Fitting a nanobody to a bacterial transcriptional regulator

The site on this transcriptional regulator from Verrucomicrobiota poses a mixed chemical problem. Its helices and a neighbouring loop display greasy and aromatic side chains among charged ones, mostly acidic. A binder has to cover the former while leaving the latter with water or a suitable partner.

The target sequence is: MAHKIRLKKVTIVGERVLYDDLIDLLKRHHVSGWTAKNVIGEGSRGVHASDWEGSNTQIYTLVTEQIADAIMDEIAALYFENWSVVVYSQDVEVLRGNKYQAQ

The starting nanobody is: QVQLVESGGGLVQPRGSLRLSCAASGFKSKLIYNSWYRQAPGKEREMVSTIYGFNGDTNYSDSVKGRFTISRDNAKNTVYLHMNSLKPEDTAVYYCNARIPLQNPWGQGTQVTVSS

Predicted complex (target, then binder):
Amino acid sequence: MAHKIRLKKVTIVGERVLYDDLIDLLKRHHVSGWTAKNVIGEGSRGVHASDWEGSNTQIYTLVTEQIADAIMDEIAALYFENWSVVVYSQDVEVLRGNKYQAQ
Amino acid sequence: QVQLVESGGGLVQPRGSLRLSCAASGFKSKLIYNSWYRQAPGKEREMVSTIYGFNGDTNYSDSVKGRFTISRDNAKNTVYLHMNSLKPEDTAVYYCNARIPLQNPWGQGTQVTVSS
Repeated sequence: MAHKIRLKKVTIVGERVLYDDLIDLLKRHHVSGWTAKNVIGEGSRGVHASDWEGSNTQIYTLVTEQIADAIMDEIAALYFENWSVVVYSQDVEVLRGNKYQAQ
Repeated sequence: QVQLVESGGGLVQPRGSLRLSCAASGFKSKLIYNSWYRQAPGKEREMVSTIYGFNGDTNYSDSVKGRFTISRDNAKNTVYLHMNSLKPEDTAVYYCNARIPLQNPWGQGTQVTVSS
């Protein structure tokens, strides 16, 4: 049986203009890597597309629980008051999980 | 928009001390970090110290560790650089920098001159 490692998948969804700021936040927490895609969605502030063309970003990273908590706390502190940003985590099992710490 | 205004520079004797201040105005979002940079004549601008808004963590360049202290008064939106044991090689224009979501403003700089 391949060795499974339990990690957290942290997912951030926000306006695409915040992409560079959100990536810099992840880098400050020393994540091993991230995956991002452009997505379309509507937030609590109404139709987000009214100021732009279909422009949210979804970013996720695989991290330990301690790093996941730290990321979520900082996103809440920096973004929840003035920006449309959603963050959540999920329990995951990964093969070769230690390579996400070395990236 | 956000404006950063440095003050506290001047002429000082070796082994003397100065406190630089950088007051921010027009702040609309949460601060990610403040930094001090410096640029001596003929040299590239270099980082001196950084303080992070969320947790107050600090970072220093090797050339100033143990001599300089960065601090922040969140109520006044002001960051300070306490410079002790000043040396002639600390002579430079010191620049305040901030990171805010979507913005990375700089101050105009304040001159620090350490005479021999």

Residues are numbered sequentially along each chain, not by an antibody scheme. All structures and binding outcomes here are computed, and none is measured. Each candidate is compared with the parent, the best design so far. Edits always refer to the nanobody, whose binding loops are CDR1, CDR2 and CDR3.

1. Problem: What does L31M/F54H/L102G do across the three loops? Leu31 grazes the target's Leu78, Phe54 rests on its Asp73, Glu74 and Ala77, and Leu102 packs against its Val17, Leu18 and Trp83, with a backbone hydrogen bond to Asp21. Solution: Predicted binding is sharply reduced, and no reliable complex emerges. Histidine is more polar and glycine loosens the backbone, but no single edit can be blamed.

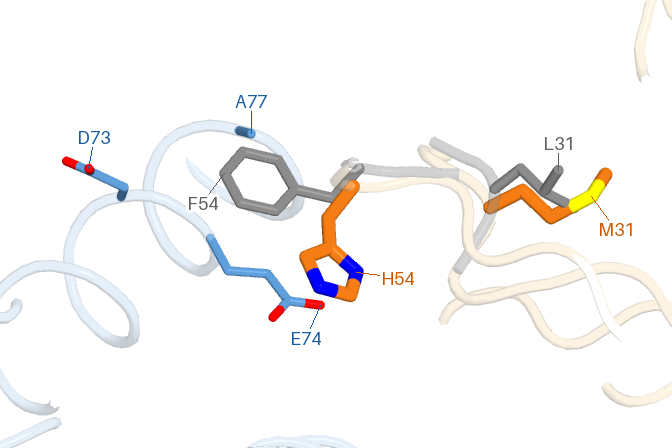
F54H and L31M overlaid on the parent's pose near target Asp73, Glu74 and Ala77, with old side chains gray, new ones orange and target residues blue. Dashes in these pictures mark polar contacts in a single prediction; the description keeps to bonds found in a majority of the models.

2. Problem: How does P101L fare in CDR3, where proline lies against the target's Tyr79 and Trp83? Solution: It is expected to hurt badly, leaving the binding pose uncertain. Proline restrains the backbone and fits compactly against aromatic rings, and leucine probably does neither job here.

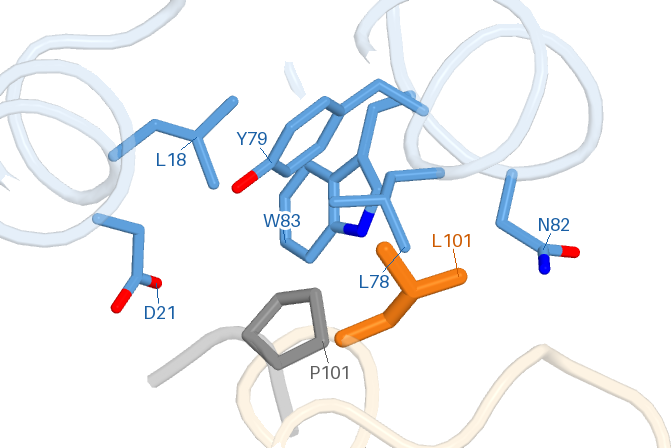
P101L among target Leu18, Tyr79 and Trp83.

3. Problem: What happens with L102D, replacing the leucine that meets the target's Val17, Leu18 and Trp83? Solution: Predicted affinity is much lower, with no dependable placement of the nanobody. A carboxylate is likely costly to bury on this greasy patch, especially beside the target's negative Asp21.

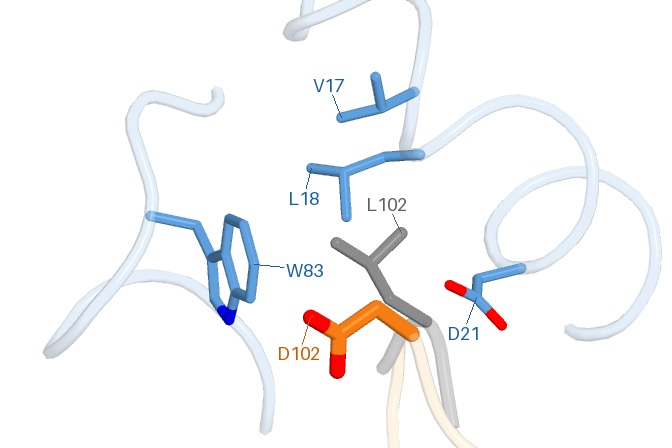
L102D overlaid on the parent's pose near target Val17, Leu18, Asp21 and Trp83.

4. Problem: What is the effect of K30P in CDR1? Lys30 lies on the target's Leu78 and forms a salt bridge, a pairing of opposite charges, with its Glu81. Solution: Predicted binding is essentially unchanged, and the parent stays. Proline keeps the Leu78 contact but loses the bridge, while the nanobody's Lys28 gains a backbone hydrogen bond to target Asn82. Either the bridge is worth little or the new bond offsets it.

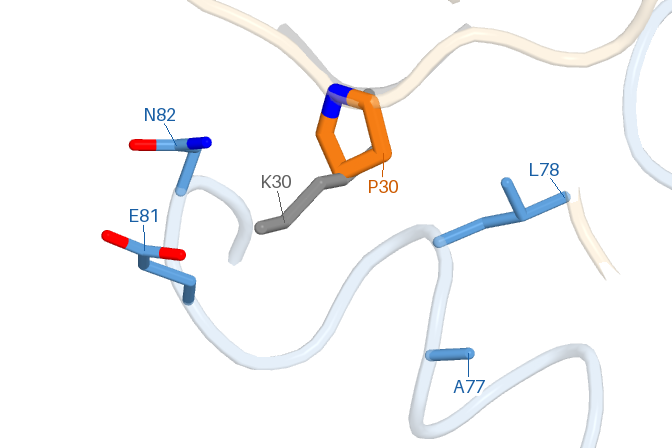
K30P beside target Leu78, Glu81 and Asn82.

5. Problem: How does CDR3 respond to R99K/I100R/L102Y? Arg99 pairs with the target's Asp21, Ile100 only brushes it, and Leu102 covers the patch around Val17. Solution: This is a far poorer predicted binder, without a credible pose. Tyrosine may crowd the patch, or the added charge may disturb the loop, but the edits cannot be separated.

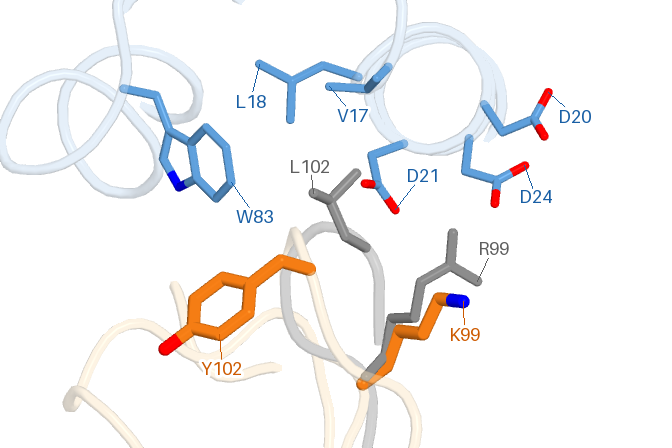
L102Y and R99K overlaid on the parent's pose near target Val17, Leu18, Asp21 and Trp83.

6. Problem: What follows from F54E in CDR2, where the phenyl ring lies over the target's Asp73, Glu74 and Ala77? Solution: The edit is expected to reduce affinity greatly, and the complex becomes doubtful. Glutamate removes a flat packing surface and brings negative charge toward acidic neighbours, both plausible penalties.

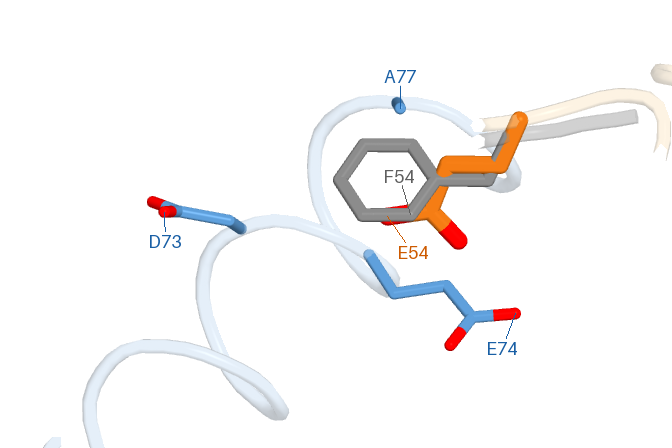
F54E overlaid on the parent's pose near target Asp73, Glu74 and Ala77.

7. Problem: What does S29N change in CDR1, where serine just reaches the target's Asn82 and Trp83? Solution: Predicted affinity is about the same, so the edit is not kept. Asparagine packs against Trp83 and hydrogen-bonds to it, and the nanobody's Lys28 bonds to Asn82 through the backbone. Such bonds may merely replace those made with water.

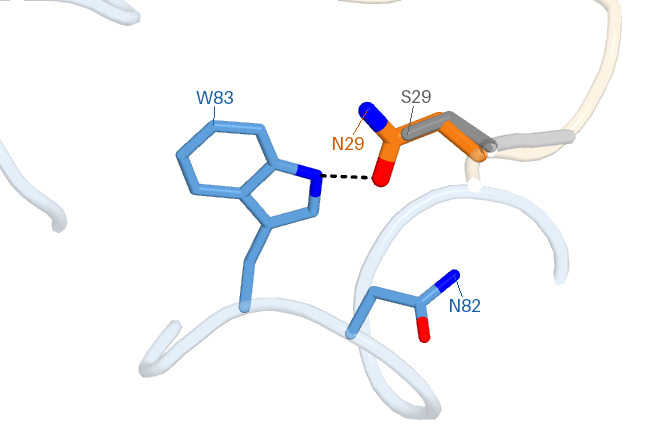
S29N next to target Asn82 and Trp83.

8. Problem: How does L102A compare with the leucine that spans the target's Val17, Leu18 and Trp83? Solution: Predicted binding is improved, and this candidate becomes the parent. Alanine gives up Leu18 but retains Val17, Trp83 and the backbone hydrogen bond to Asp21, which the nanobody's Ile32 now touches too. A small nonpolar side chain may let the loops settle closer, without the charge that aspartate brought.

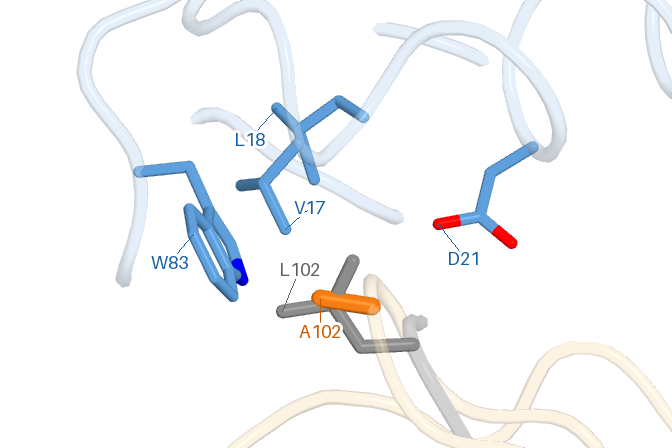
L102A with target Val17, Leu18, Asp21 and Trp83.

9. Problem: What does R99K do alone? Arg99 both leans on the target's Asp21 and forms a salt bridge with it. Solution: The edit is expected to enhance affinity and joins L102A in the parent. Lysine keeps the bridge without the packing, so its slimmer tip may supply the charge with less crowding. This suggests that candidate 5 suffered from its other edits, although its parent differed.

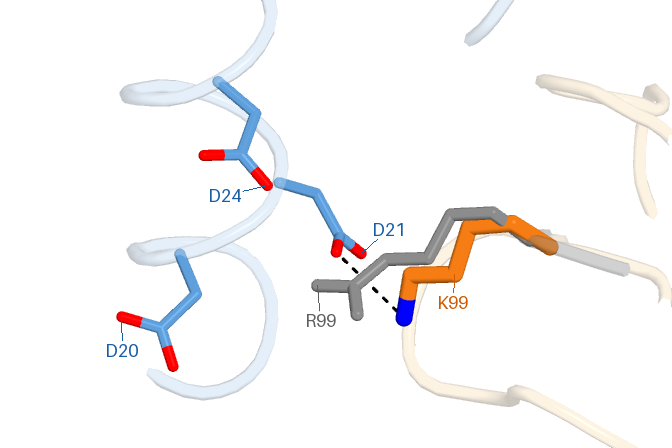
R99K near target Asp20, Asp21 and Asp24.

10. Problem: How does K30R fare where lysine contacts the target's Leu78 and Glu81? Solution: It is expected to hurt severely, and no convincing pose remains. Arginine preserves the charge, whereas the tolerated proline removed it. Shape may therefore matter more here, with arginine's broad tip hard to accommodate.

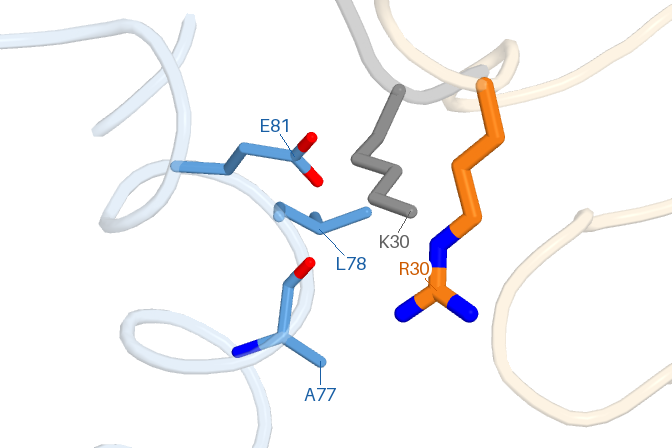
K30R overlaid on the parent's pose near target Ala77, Leu78 and Glu81.

11. Problem: What comes of Y52A in CDR2, where tyrosine packs against the target's Arg28? Solution: Predicted affinity is far lower, and the nanobody's position is unresolved. Aromatic faces make good partners for arginine, and a methyl group probably cannot reach it. The ring may also support its own loop.

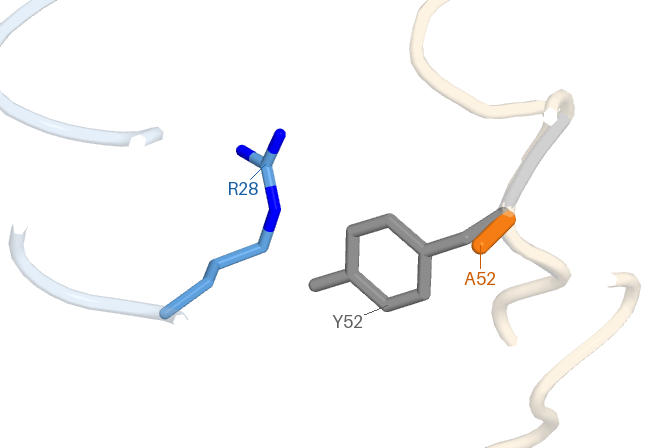
Y52A overlaid on the parent's pose near target Arg28.

12. Problem: What is the result of K30R/F54Y/I100L? Lys30 meets the target's Leu78 and Glu81, Phe54 covers Asp73, Glu74 and Ala77, and Ile100 skims Asp21. Solution: Predicted binding is heavily reduced, with no trustworthy complex. K30R alone does comparable damage, so this says little about its companions.

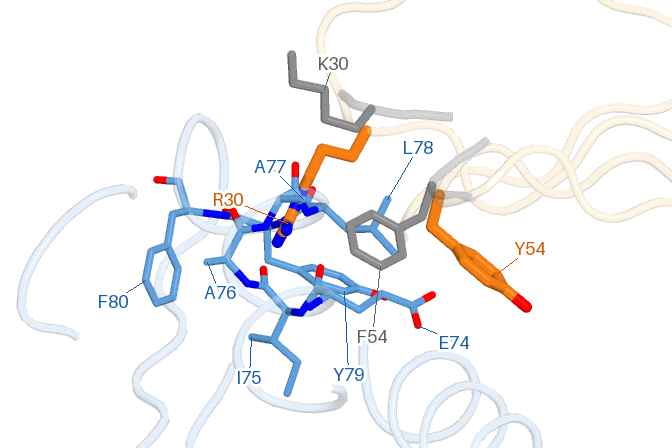
F54Y and K30R overlaid on the parent's pose near target Glu74, Ala77 and Leu78.

13. Problem: How does F54R behave in place of the ring on the target's Asp73, Glu74 and Ala77? Solution: It makes a much poorer predicted binder that finds no settled pose. Positive charge looks complementary to the acids, but since both charges fare badly here, the lost ring is the likelier cause.

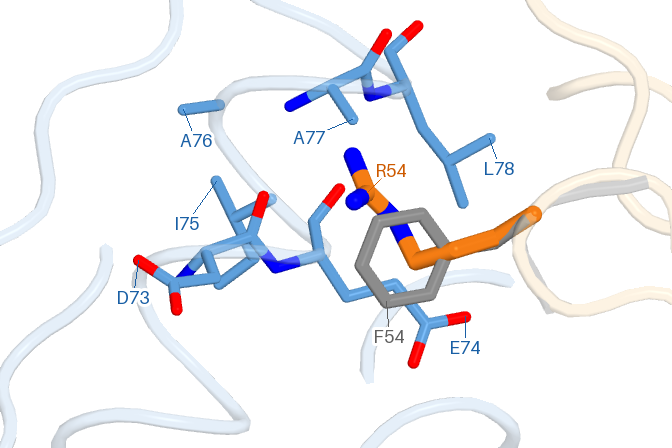
F54R overlaid on the parent's pose near target Asp73, Glu74 and Ala77.

14. Problem: And what about F54Q, a neutral amide replacing that same ring? Solution: It is expected to reduce affinity steeply, again leaving the pose in doubt. Charge cannot be the explanation, which strengthens the inference that this helix favors a broad, largely nonpolar face.

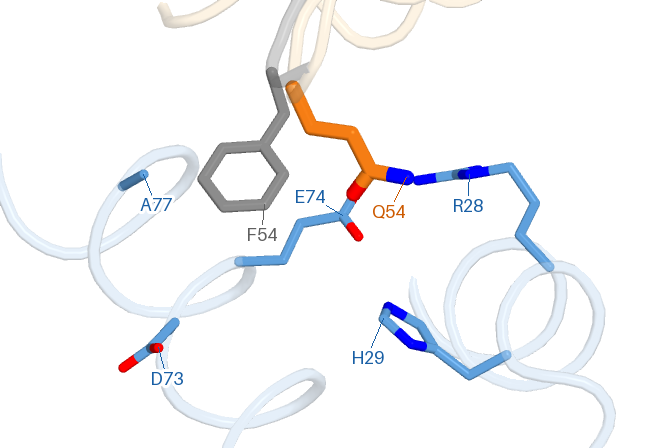
F54Q overlaid on the parent's pose near target Asp73, Glu74 and Ala77.

15. Problem: What does I32L do in CDR1, where isoleucine currently touches the target's Asp21? Solution: Predicted binding is effectively unchanged, and the parent is retained. Leucine keeps Asp21 and adds the target's Leu78 and Tyr79, while the nanobody's Phe54 also reaches Leu78. The contacts do not explain why this brings no gain.

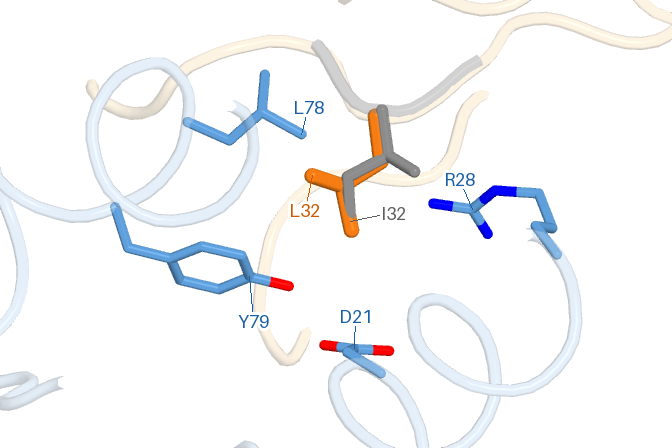
I32L among target Asp21, Leu78 and Tyr79.

16. Problem: How does K28P/S29K/F54R perform? Lys28 lightly contacts the target's Asn82, Ser29 now hydrogen-bonds to its Trp83, and Phe54 sits over Asp73, Glu74 and Ala77. Solution: The combination is expected to hurt greatly and yields no reliable binding mode. F54R could account for that by itself, so the CDR1 edits cannot be judged.

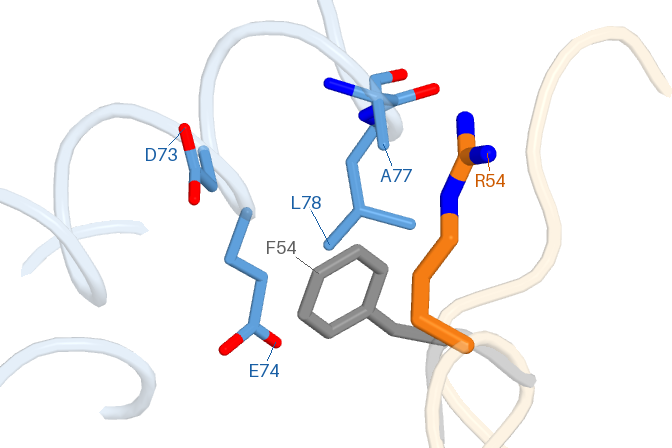
F54R overlaid on the parent's pose near target Asp73, Glu74, Ala77 and Leu78.

17. Problem: What happens with K28Q/S29R/Y52R? Lys28 grazes the target's Asn82, Ser29 bonds to its Trp83, and Tyr52 lies against its Arg28. Solution: Predicted affinity is much lower, and the arrangement of the partners is unclear. Y52R removes a ring and could set like charges together, making it a suspect, though the CDR1 edits may contribute.

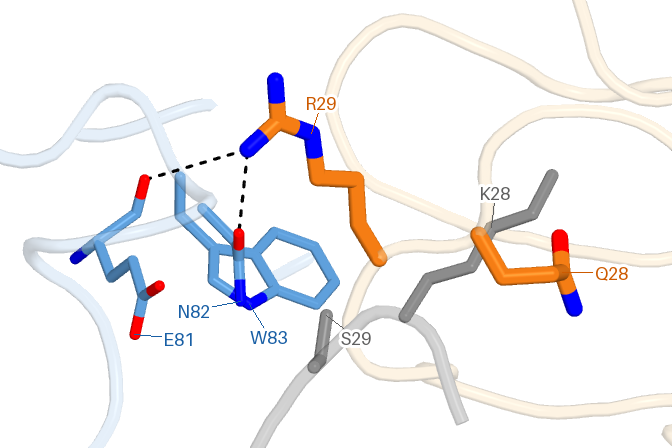
S29R and K28Q near target Glu81, Asn82 and Trp83.

18. Problem: What is the effect of F54Y/N55S/I100L? Phe54 covers the target's Asp73, Glu74 and Ala77, Asn55 has no lasting target contact, and Ile100 brushes Asp21. Solution: This is a better predicted binder and becomes the parent. Tyr54 packs on Glu74 and Ala77 but no longer Asp73, Ser55 makes no consistent contact, and Leu100 only skims Asp21. Retaining an aromatic ring plausibly preserves the fit, but the contacts do not explain the gain, and no edit can be credited alone. The result also points to K30R as the trouble in candidate 12.

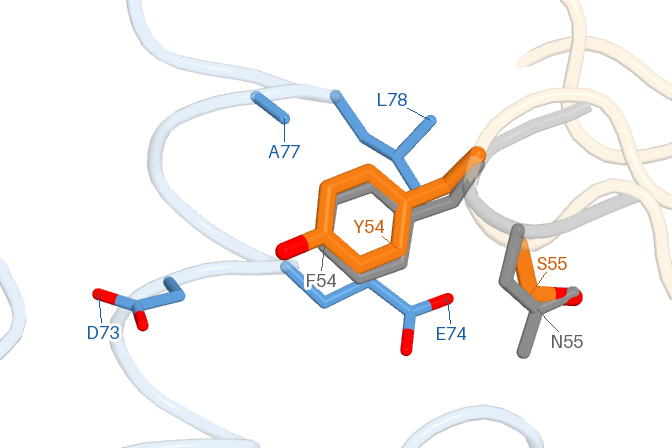
F54Y and N55S near target Asp73, Glu74, Ala77 and Leu78.

Candidate 18 is the best design overall, carrying F54Y/N55S/R99K/I100L/L102A. Its predicted binding is greatly improved over the start, and its interface is modelled with confidence.

The final sequence is: QVQLVESGGGLVQPRGSLRLSCAASGFKSKLIYNSWYRQAPGKEREMVSTIYGYSGDTNYSDSVKGRFTISRDNAKNTVYLHMNSLKPEDTAVYYCNAKLPAQNPWGQGTQVTVSS

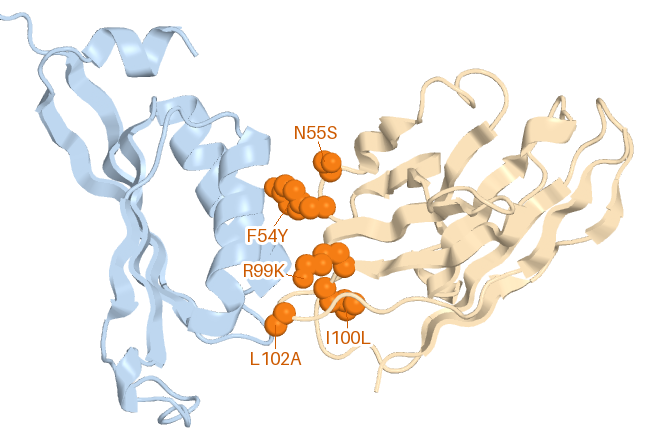
The final complex, with the target pale blue, the nanobody pale orange and side chains that differ from the start as orange spheres.

What does this target want from a binder? In CDR3, the predictions favor compact side chains: Lys99 to pair with the target's Asp21, Pro101 against its Tyr79 and Trp83, and Ala102 on its Val17 and Trp83, with a backbone hydrogen bond to Asp21. In CDR2 they favor aromatic rings, with Tyr52 on the target's Arg28 and tyrosine or phenylalanine at 54 over its Glu74 and Ala77.

CDR1 completes the modelled interface through Lys28 bonding to the target's Asn82, Ser29 to its Trp83, and Lys30 meeting its Leu78 and Glu81. This loop has some latitude, accepting asparagine at 29, proline at 30 or leucine at 32 without predicted gain.

The predictions argue against arginine at 30, leucine at 101, aspartate at 102, and giving up the ring at 52 or 54. On this surface they appear to favor a close fit of shape over extra contacts or an opposite charge alone.